The starting design is a 69-residue minibinder with three helices, set against a class IV adenylate cyclase.

Target sequence: MYEVEVKVPADHGDVRDALESVGAAERGTVEQADTYYDAPHRDFAETDEALRVRRVREAGAEDADARITYKGPKVDSESKAREEIETGVADGADAGALFEALGFAPAATVRKTRTYYDYEEYTVVLDDVEGLGQFVEVERESEDVASAREGAFDVLRRLGLDPDDQIRTSYLGLLLE

Starting binder sequence: GPPASLELTPGEREIAMFLAKSLLRAYRRNPDGDSRLARYLEGFDTESISEDEFAERFIDRVLERRRRQ

In silico complex, binder last:
């Protein structure tokens, strides 16, 4: 099972109207802060790896949920398959301190407001990313990556968006440019 | 409450073990390449220790240091 994801820059006002027109179900809005960590011995940007602490707070909530993630490099150029190790943690700051104690240093934090919609087999997310602007991602899990990617393009088109505007660079990568 | 070294959940331990093993493997490939890495691994038999034993002991040392701070 692979995660398929397509991301484009997009104005949220127009996209929200399109999502409502097609009957997509709004799931909620969260504030999300991802702190990424550098390794002491290799450059994760060069190796296509990531180590992060993610904090997610639903609007109005006092506490944020936290999880830690390691993502390994994609296993080939045509699939999104990669090793992932992810777990929830009681305290994101303590998890970050653990990474630092292991020799991994905080490098950047990506902050965004994310609104989720369900549409057909896809999750459509509207991201307002601090320092970068507004984006739309269309995601699903699938065993057939090529078919799922074409379907994601079709969803973008139904939302009035152009798959040719796809950004392959992560938000972290865009902030570091 | 309980000691910090006994507080790692299975998932936290899995990631920490993975990261610690990664440090040992990098050191073995290039022992002279990074003085910071050599310092982290000081006191271990880096040529013969198994990755699992290294990771367990390294994590225990790290957690003990955190409790003292």
């Amino acid at each position: 099972m692979y995660e398929v994801e397509v991301k484009v820059p997009a104005d949220h006002g127009d996209v929200r109207d399109a999502l409502e027109s097609v009957g997509a179900a709004e799931r909620g809005t969260v504030e999300q802060a991802d702190t990424y960590y550098d390794a002491p011995h290799r450059d994760f940007a060069e190796t296509d790896e990531a180590l992060r602490v993610r904090r997610v707070r639903e609007a109005g909530a006092e506490d944020a949920d936290a999880r830690i993630t390691y993502k390994g490099p994609k296993v080939d150029s045509e699939s999104k398959a990669r090793e992932e190790i992810e777990t929830g943690v009681a305290d994101g700051a303590d998890a970050g301190a653990l990474f630092e104690a292991l020799g991994f240093a905080p490098a950047a934090t990506v902050r965004k407001t994310r609104t989720y919609y369900d549409y057909e087999e896809y999750t459509v997310v509207l991201d307002d990313v601090e320092g970068l602007g507004q984006f739309v991602e269309v995601e699903r899990e699938s065993e057939d990556v090529a078919s799922a990617r074409e379907g994601a393009f079709d969803v973008l088109r139904r939302l009035g968006l152009d798959p040719d505007d796809q950004i392959r660079t992560s938000y972290l990568g865009l902030l570091l440019e | 409450g309980p000691p910090a070294s006994l507080e790692l959940t299975p998932g936290e331990r899995e990631i920490a073990m993975f990261l610690a093993k990664s440090l040992l493997r990098a050191y073995r490939r290039n022992p002279d390449g990074d003085s910071r890495l050599a310092r982290y691994l000081e006191g271990f038999d880096t040529e013969s220790i198994s990755e699992d034993e290294f990771a367990e002991r390294f994590i225990d040392r790290v957690l003990e240091r955190r409790r003292r701070q």

Binder helix 1 runs from the target's strands, around I68, Y70 and I85, to its loop at P40, H41 and R42. Helix 2 touches target G103, and helix 3 rests on the target helix bearing A97, A101 and L102. All structures and outcomes here are computed, and none has been confirmed by experiment. Each step mutates the baseline, the best binder so far.

Q: Binder A16 grazes target L102, and binder S22 hydrogen-bonds to target H41 and R42. What does A16F/S22Q do?

A: The modelled interaction gets weaker, and no reliable pose emerges. Both side chains grow, so crowding is a plausible cause.

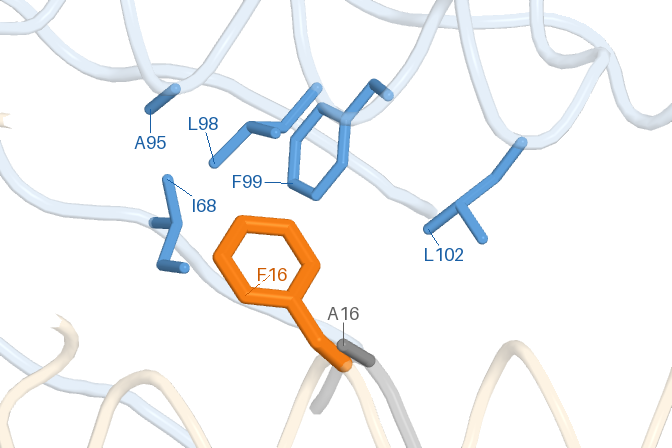
A16F near target L98, F99 and L102, with the old side chain gray, the new one orange and target residues blue. Here and below, any dashes link polar atoms that lie close in one sampled model; the text goes by what most predictions agree on, which may be fewer bonds.

Q: Binder F58 packs against target L102, which binder A16 only brushes. How does A16I/F58V fare?

A: It is far inferior by the score, with no dependable placement. Valine may leave a gap where the ring was, or isoleucine may crowd its neighbors.

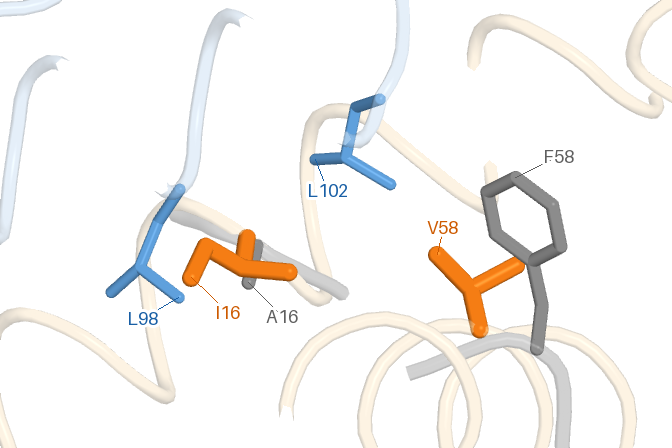
A16I/F58V beside target L98 and L102.

Q: In helix 1, binder E14 lies against target I85, and binder F18 against target Y70 and I85. What follows from E14I/F18L?

A: The variant is much less likely to bind, by the model, and its pose is uncertain. Leucine may cover the strands less well than a flat ring, though the lost charge could also matter.

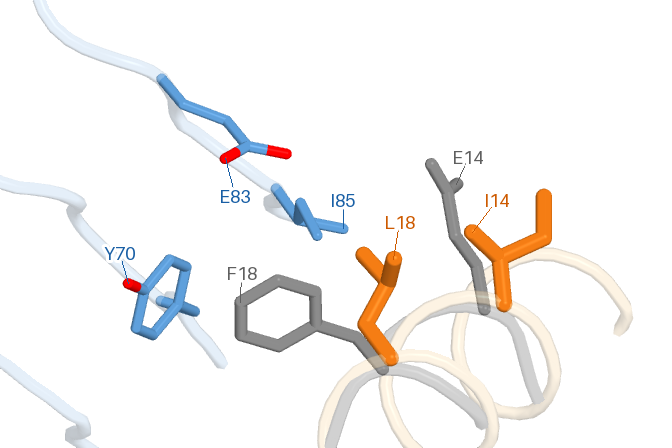
E14I/F18L, laid onto the earlier design's pose, near target Y70 and I85.

Q: Binder Y40 sits on target G103, while binder L63 has no lasting target contact. What about Y40S/L63Y?

A: This is predicted to be strongly deleterious, and the model cannot settle on a pose. Serine may be too short to reach the target, or tyrosine may disturb the binder's own packing.

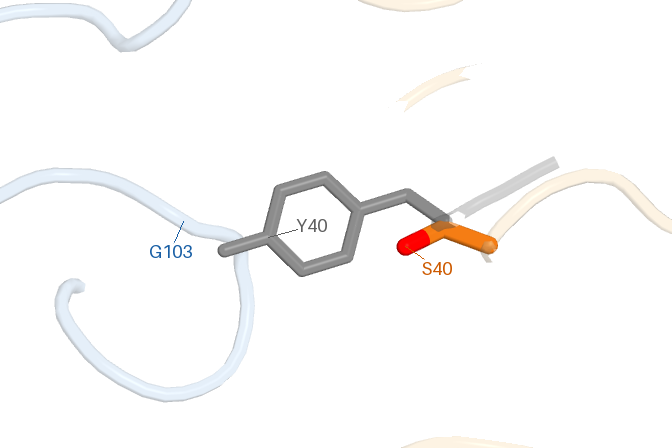
Y40S next to target G103.

Q: In helix 2, binder R36 skims target P40, and binder Y40 covers target G103. What does R36K/Y40R bring?

A: The modelled interaction gets stronger, and this becomes the baseline. Binder K36 makes no regular contact, while R40 still packs on target G103. Arginine may suit the end of the target helix, where backbone carbonyls favor positive charge, but the contacts alone do not explain the gain.

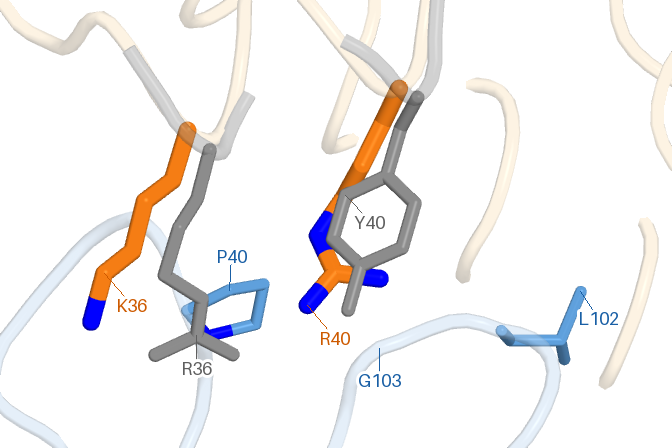
R36K/Y40R near target P40, L102 and G103.

Q: Binder L23 nestles against target P40, H41 and F104, and binder A26 against target H41. How does L23V/A26E compare?

A: It is far inferior by the score and lacks a trustworthy pose. Valine is shorter and less suited to helices, while glutamate puts bulk and charge in a close contact; either could be responsible.

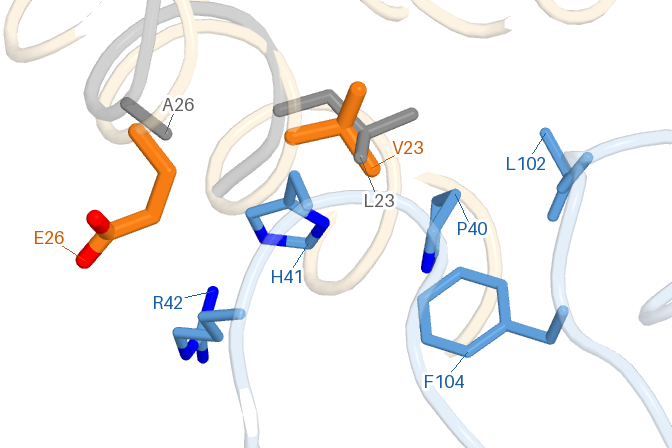
L23V/A26E by target P40, H41, R42 and F104.

Q: Binder I15 touches target I68, I85 and F99, and binder S22 hydrogen-bonds to target H41 and R42. What happens with I15F/S22D?

A: The pair is predicted to be beneficial and joins the baseline. Binder F15 keeps isoleucine's partners and adds target L51, T69, Y70 and T87. Binder D22 retains the hydrogen bond to target H41 and forms a salt bridge with R42. Elsewhere, binder L19 gains target L102, and binder E14 leaves target I85. A better-filled hydrophobic pocket and the charge pairing may both contribute.

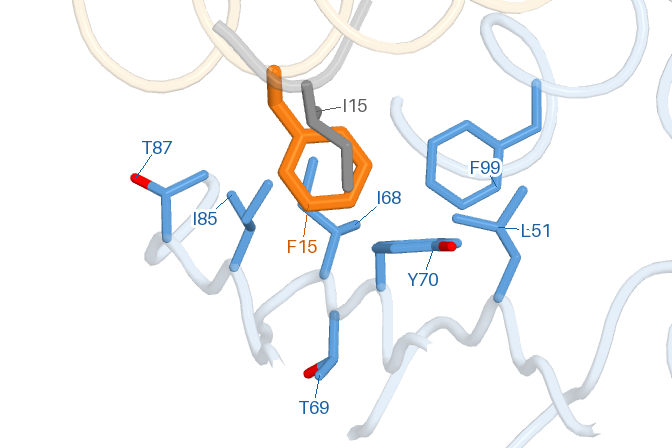
I15F among target L51, I68, Y70, I85 and F99.

Q: Binder P3, in the N-terminal loop, has no stable contact, and binder R66 in helix 3 leans on target A101. What comes of P3Y/R66L?

A: The variant is more likely to bind, by the model, and is carried forward. Binder Y3 lies on target D94 and A97, and binder L66 on target A97 and A101. Binder L6 also reaches target D94, and binder V62 meets target L102. The ring and the leucine probably help cover the target helix's exposed alanines.

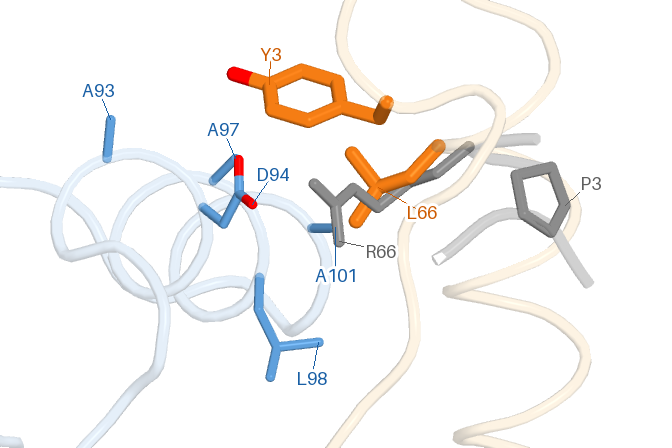
P3Y/R66L along target D94, A97 and A101.

Q: Binder L23 now contacts target P40 and H41, while binder E42 is in a loop without a lasting partner. What does L23M/E42P change?

A: It is predicted to be neutral, so the baseline stays. Binder M23 keeps target H41 and trades P40 for L102 and F104; binder P42 remains unengaged. Binder L19 loses target L102, and binder D22 nears the like-charged target E49. These gains and losses may cancel.

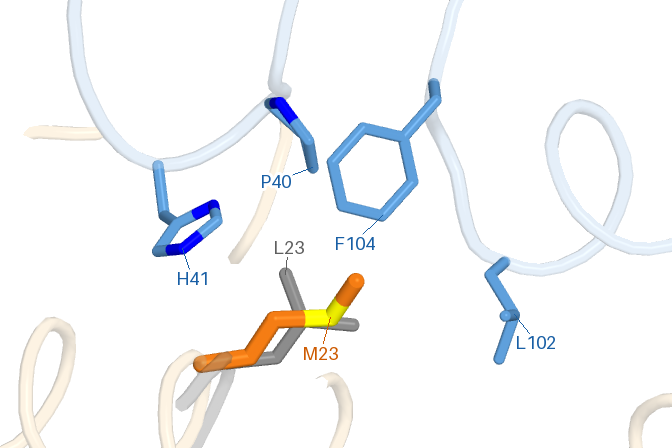
L23M among target P40, H41, L102 and F104.

Q: Binder F18 rests on target Y70 and I85, and binder L23 on target P40 and H41. How does F18Y/L23A do?

A: The modelled interaction gets much weaker. Binder Y18 keeps the same partners, but A23 only grazes target H41. Lost packing at position 23 seems the likelier cause, although the added hydroxyl is not tested separately.

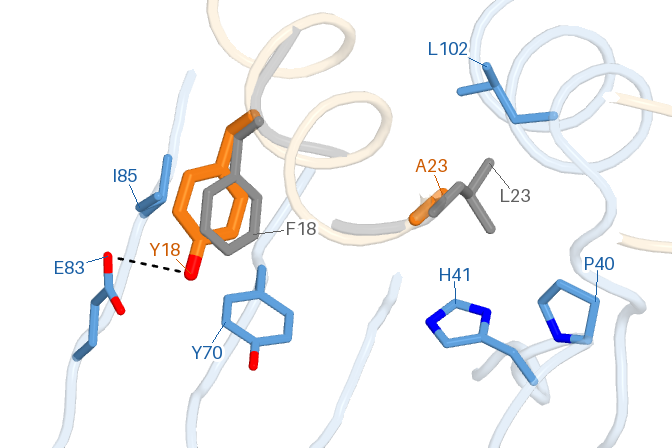
F18Y/L23A with target P40, H41, Y70 and I85.

Q: Binder G11 lightly touches target T87, and binder F15 fills the pocket around target L51, I68 and F99. What is the effect of G11Y/F15I?

A: The result is far inferior by the score, with no reliable pose. Isoleucine gives up the ring's reach, and tyrosine may not fit where glycine sat.

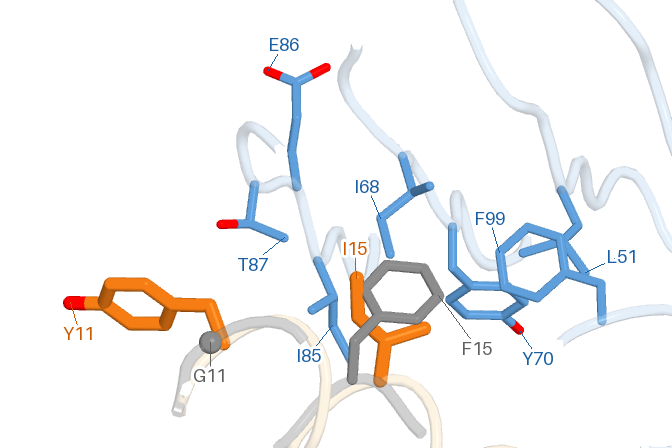
G11Y/F15I near target I68, I85, T87 and F99.

Q: Binder D32, in a loop, has no regular target partner, while binder V62 packs on target A101 and L102. Where does D32A/V62A land?

A: It is about level by the score and is not kept. Binder A32 stays unengaged, and A62 holds only target A101. Again binder L19 loses target L102, and binder D22 approaches target E49. Valine's extra bulk appears dispensable here.

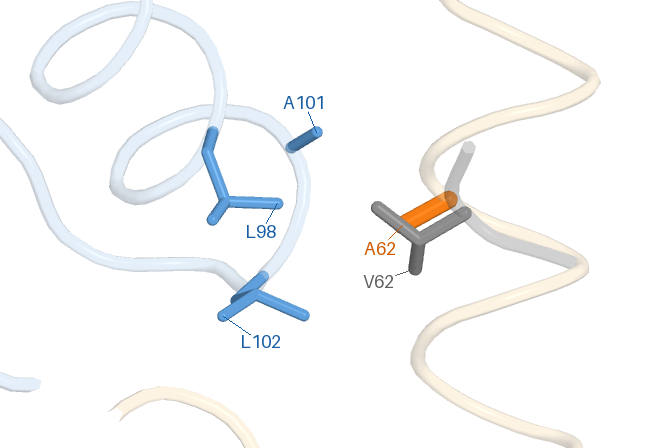
V62A facing target L98, A101 and L102.

Q: Binder Y3 covers target D94 and A97, while binder E12 packs on target V89 and hydrogen-bonds to the A90 backbone. What does Y3Q/E12Q yield?

A: Binding is much less likely, by the model. Binder Q3 scarcely reaches target A97, and Q12 keeps target V89 but moves its hydrogen bond to the G88 backbone. Binder V62 loses target L102, and binder L66 loses target A97. Removing the ring may loosen this edge, and glutamine may be a poorer backbone partner than glutamate.

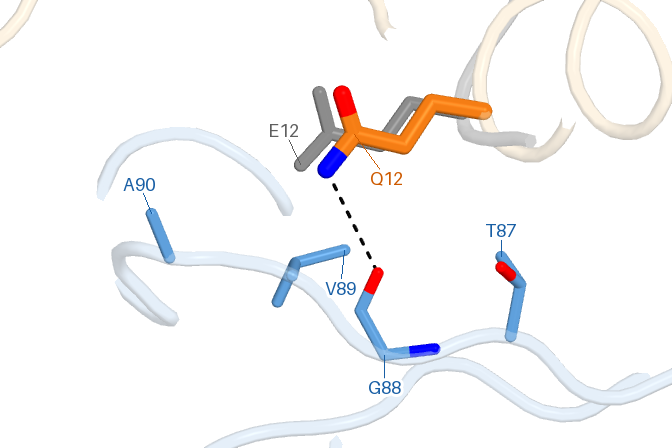
E12Q beside target G88, V89 and A90.

Q: Binder E12 meets target V89 and A90, and binder F15 occupies the pocket by target I68 and F99. How does E12R/F15M turn out?

A: It is predicted to be severely deleterious, and the placement becomes uncertain. Arginine's side chain cannot accept a backbone hydrogen bond as glutamate's can, and methionine may fill the pocket less snugly.

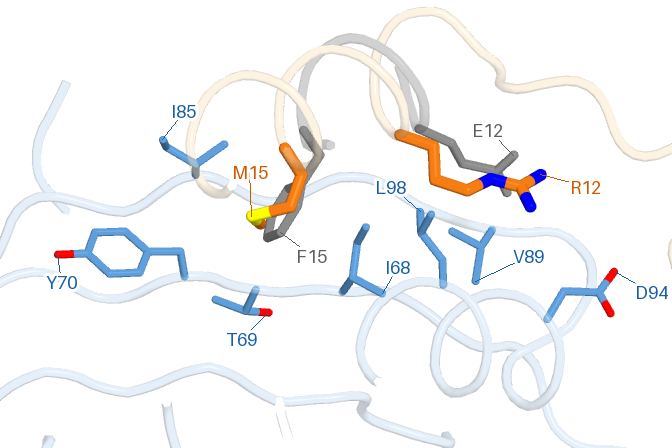
E12R/F15M near target I68, Y70, I85 and V89.

Q: Binder Y3 lies on target D94 and A97, and binder F15 spans the pocket from target L51 to T87. What happens with Y3P/F15I?

A: The modelled interaction gets far weaker with these starting residues restored. Binder P3 makes no lasting contact, and I15 touches only target I68, I85 and F99. Binder E14 regains target I85, but binder L6, L8 and E12 lose their links to target D94, L98 and A90, respectively. This suggests that one or both rings also help seat the N-terminal region.

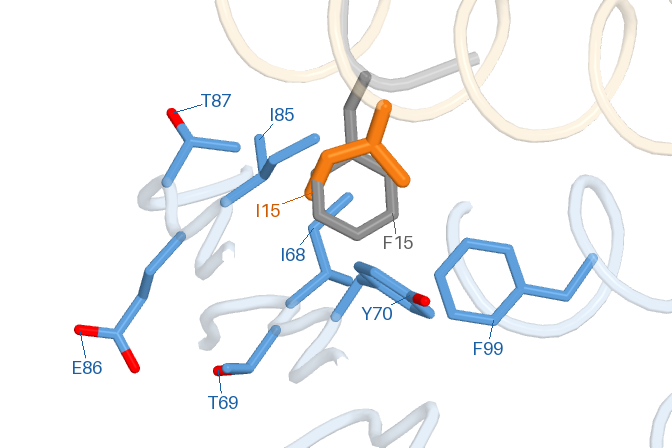
F15I among target I68, Y70, I85 and F99.

Q: Binder E12 engages target V89 and the A90 backbone, and binder F18 covers target Y70 and I85. What does E12I/F18I do?

A: It is far inferior by the score, with no convincing pose. Isoleucine cannot make the side-chain hydrogen bond at position 12 and may not replace the flat ring at 18.

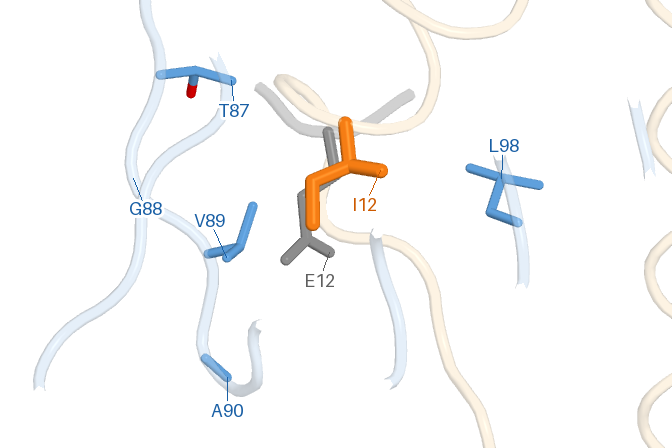
E12I near target G88, V89 and A90.

The best design is the baseline from step 8, carrying P3Y/I15F/S22D/R36K/Y40R/R66L. It is far superior to the start by the score, and its interface is predicted with confidence.

Final binder sequence: GPYASLELTPGEREFAMFLAKDLLRAYRRNPDGDSKLARRLEGFDTESISEDEFAERFIDRVLERLRRQ

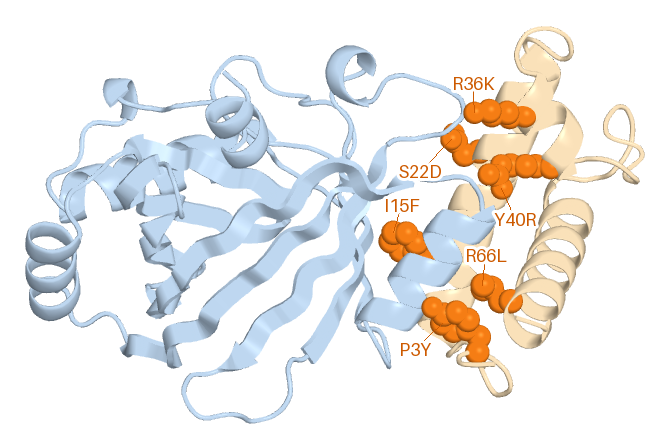
The final complex, with the target pale blue, the binder pale orange and side chains that differ from the start as orange spheres.

Because mutations came in pairs, what this target wants at any one position is an inference. The predictions favor a hydrophobic face on binder helix 1: phenylalanine at 15 in the pocket around target L51, I68 and F99, phenylalanine at 18 over target Y70 and I85, L19 against target F99 and F104, and leucine or methionine at 23 by target H41. Acidic residues flank this face, with binder E12 at the target A90 backbone and binder D22 at target H41 and R42.

Along the target helix, the predictions favor binder Y3, F58 and L66, plus R40, which in the final model hydrogen-bonds to the target A101 backbone. Binder positions 32, 42 and 62 appear tolerant. The model disfavors variants that replace the rings at binder positions 3, 15, 18 or 58, shorten L23, remove the acid at 12, or add bulk at 11, 16 or 26.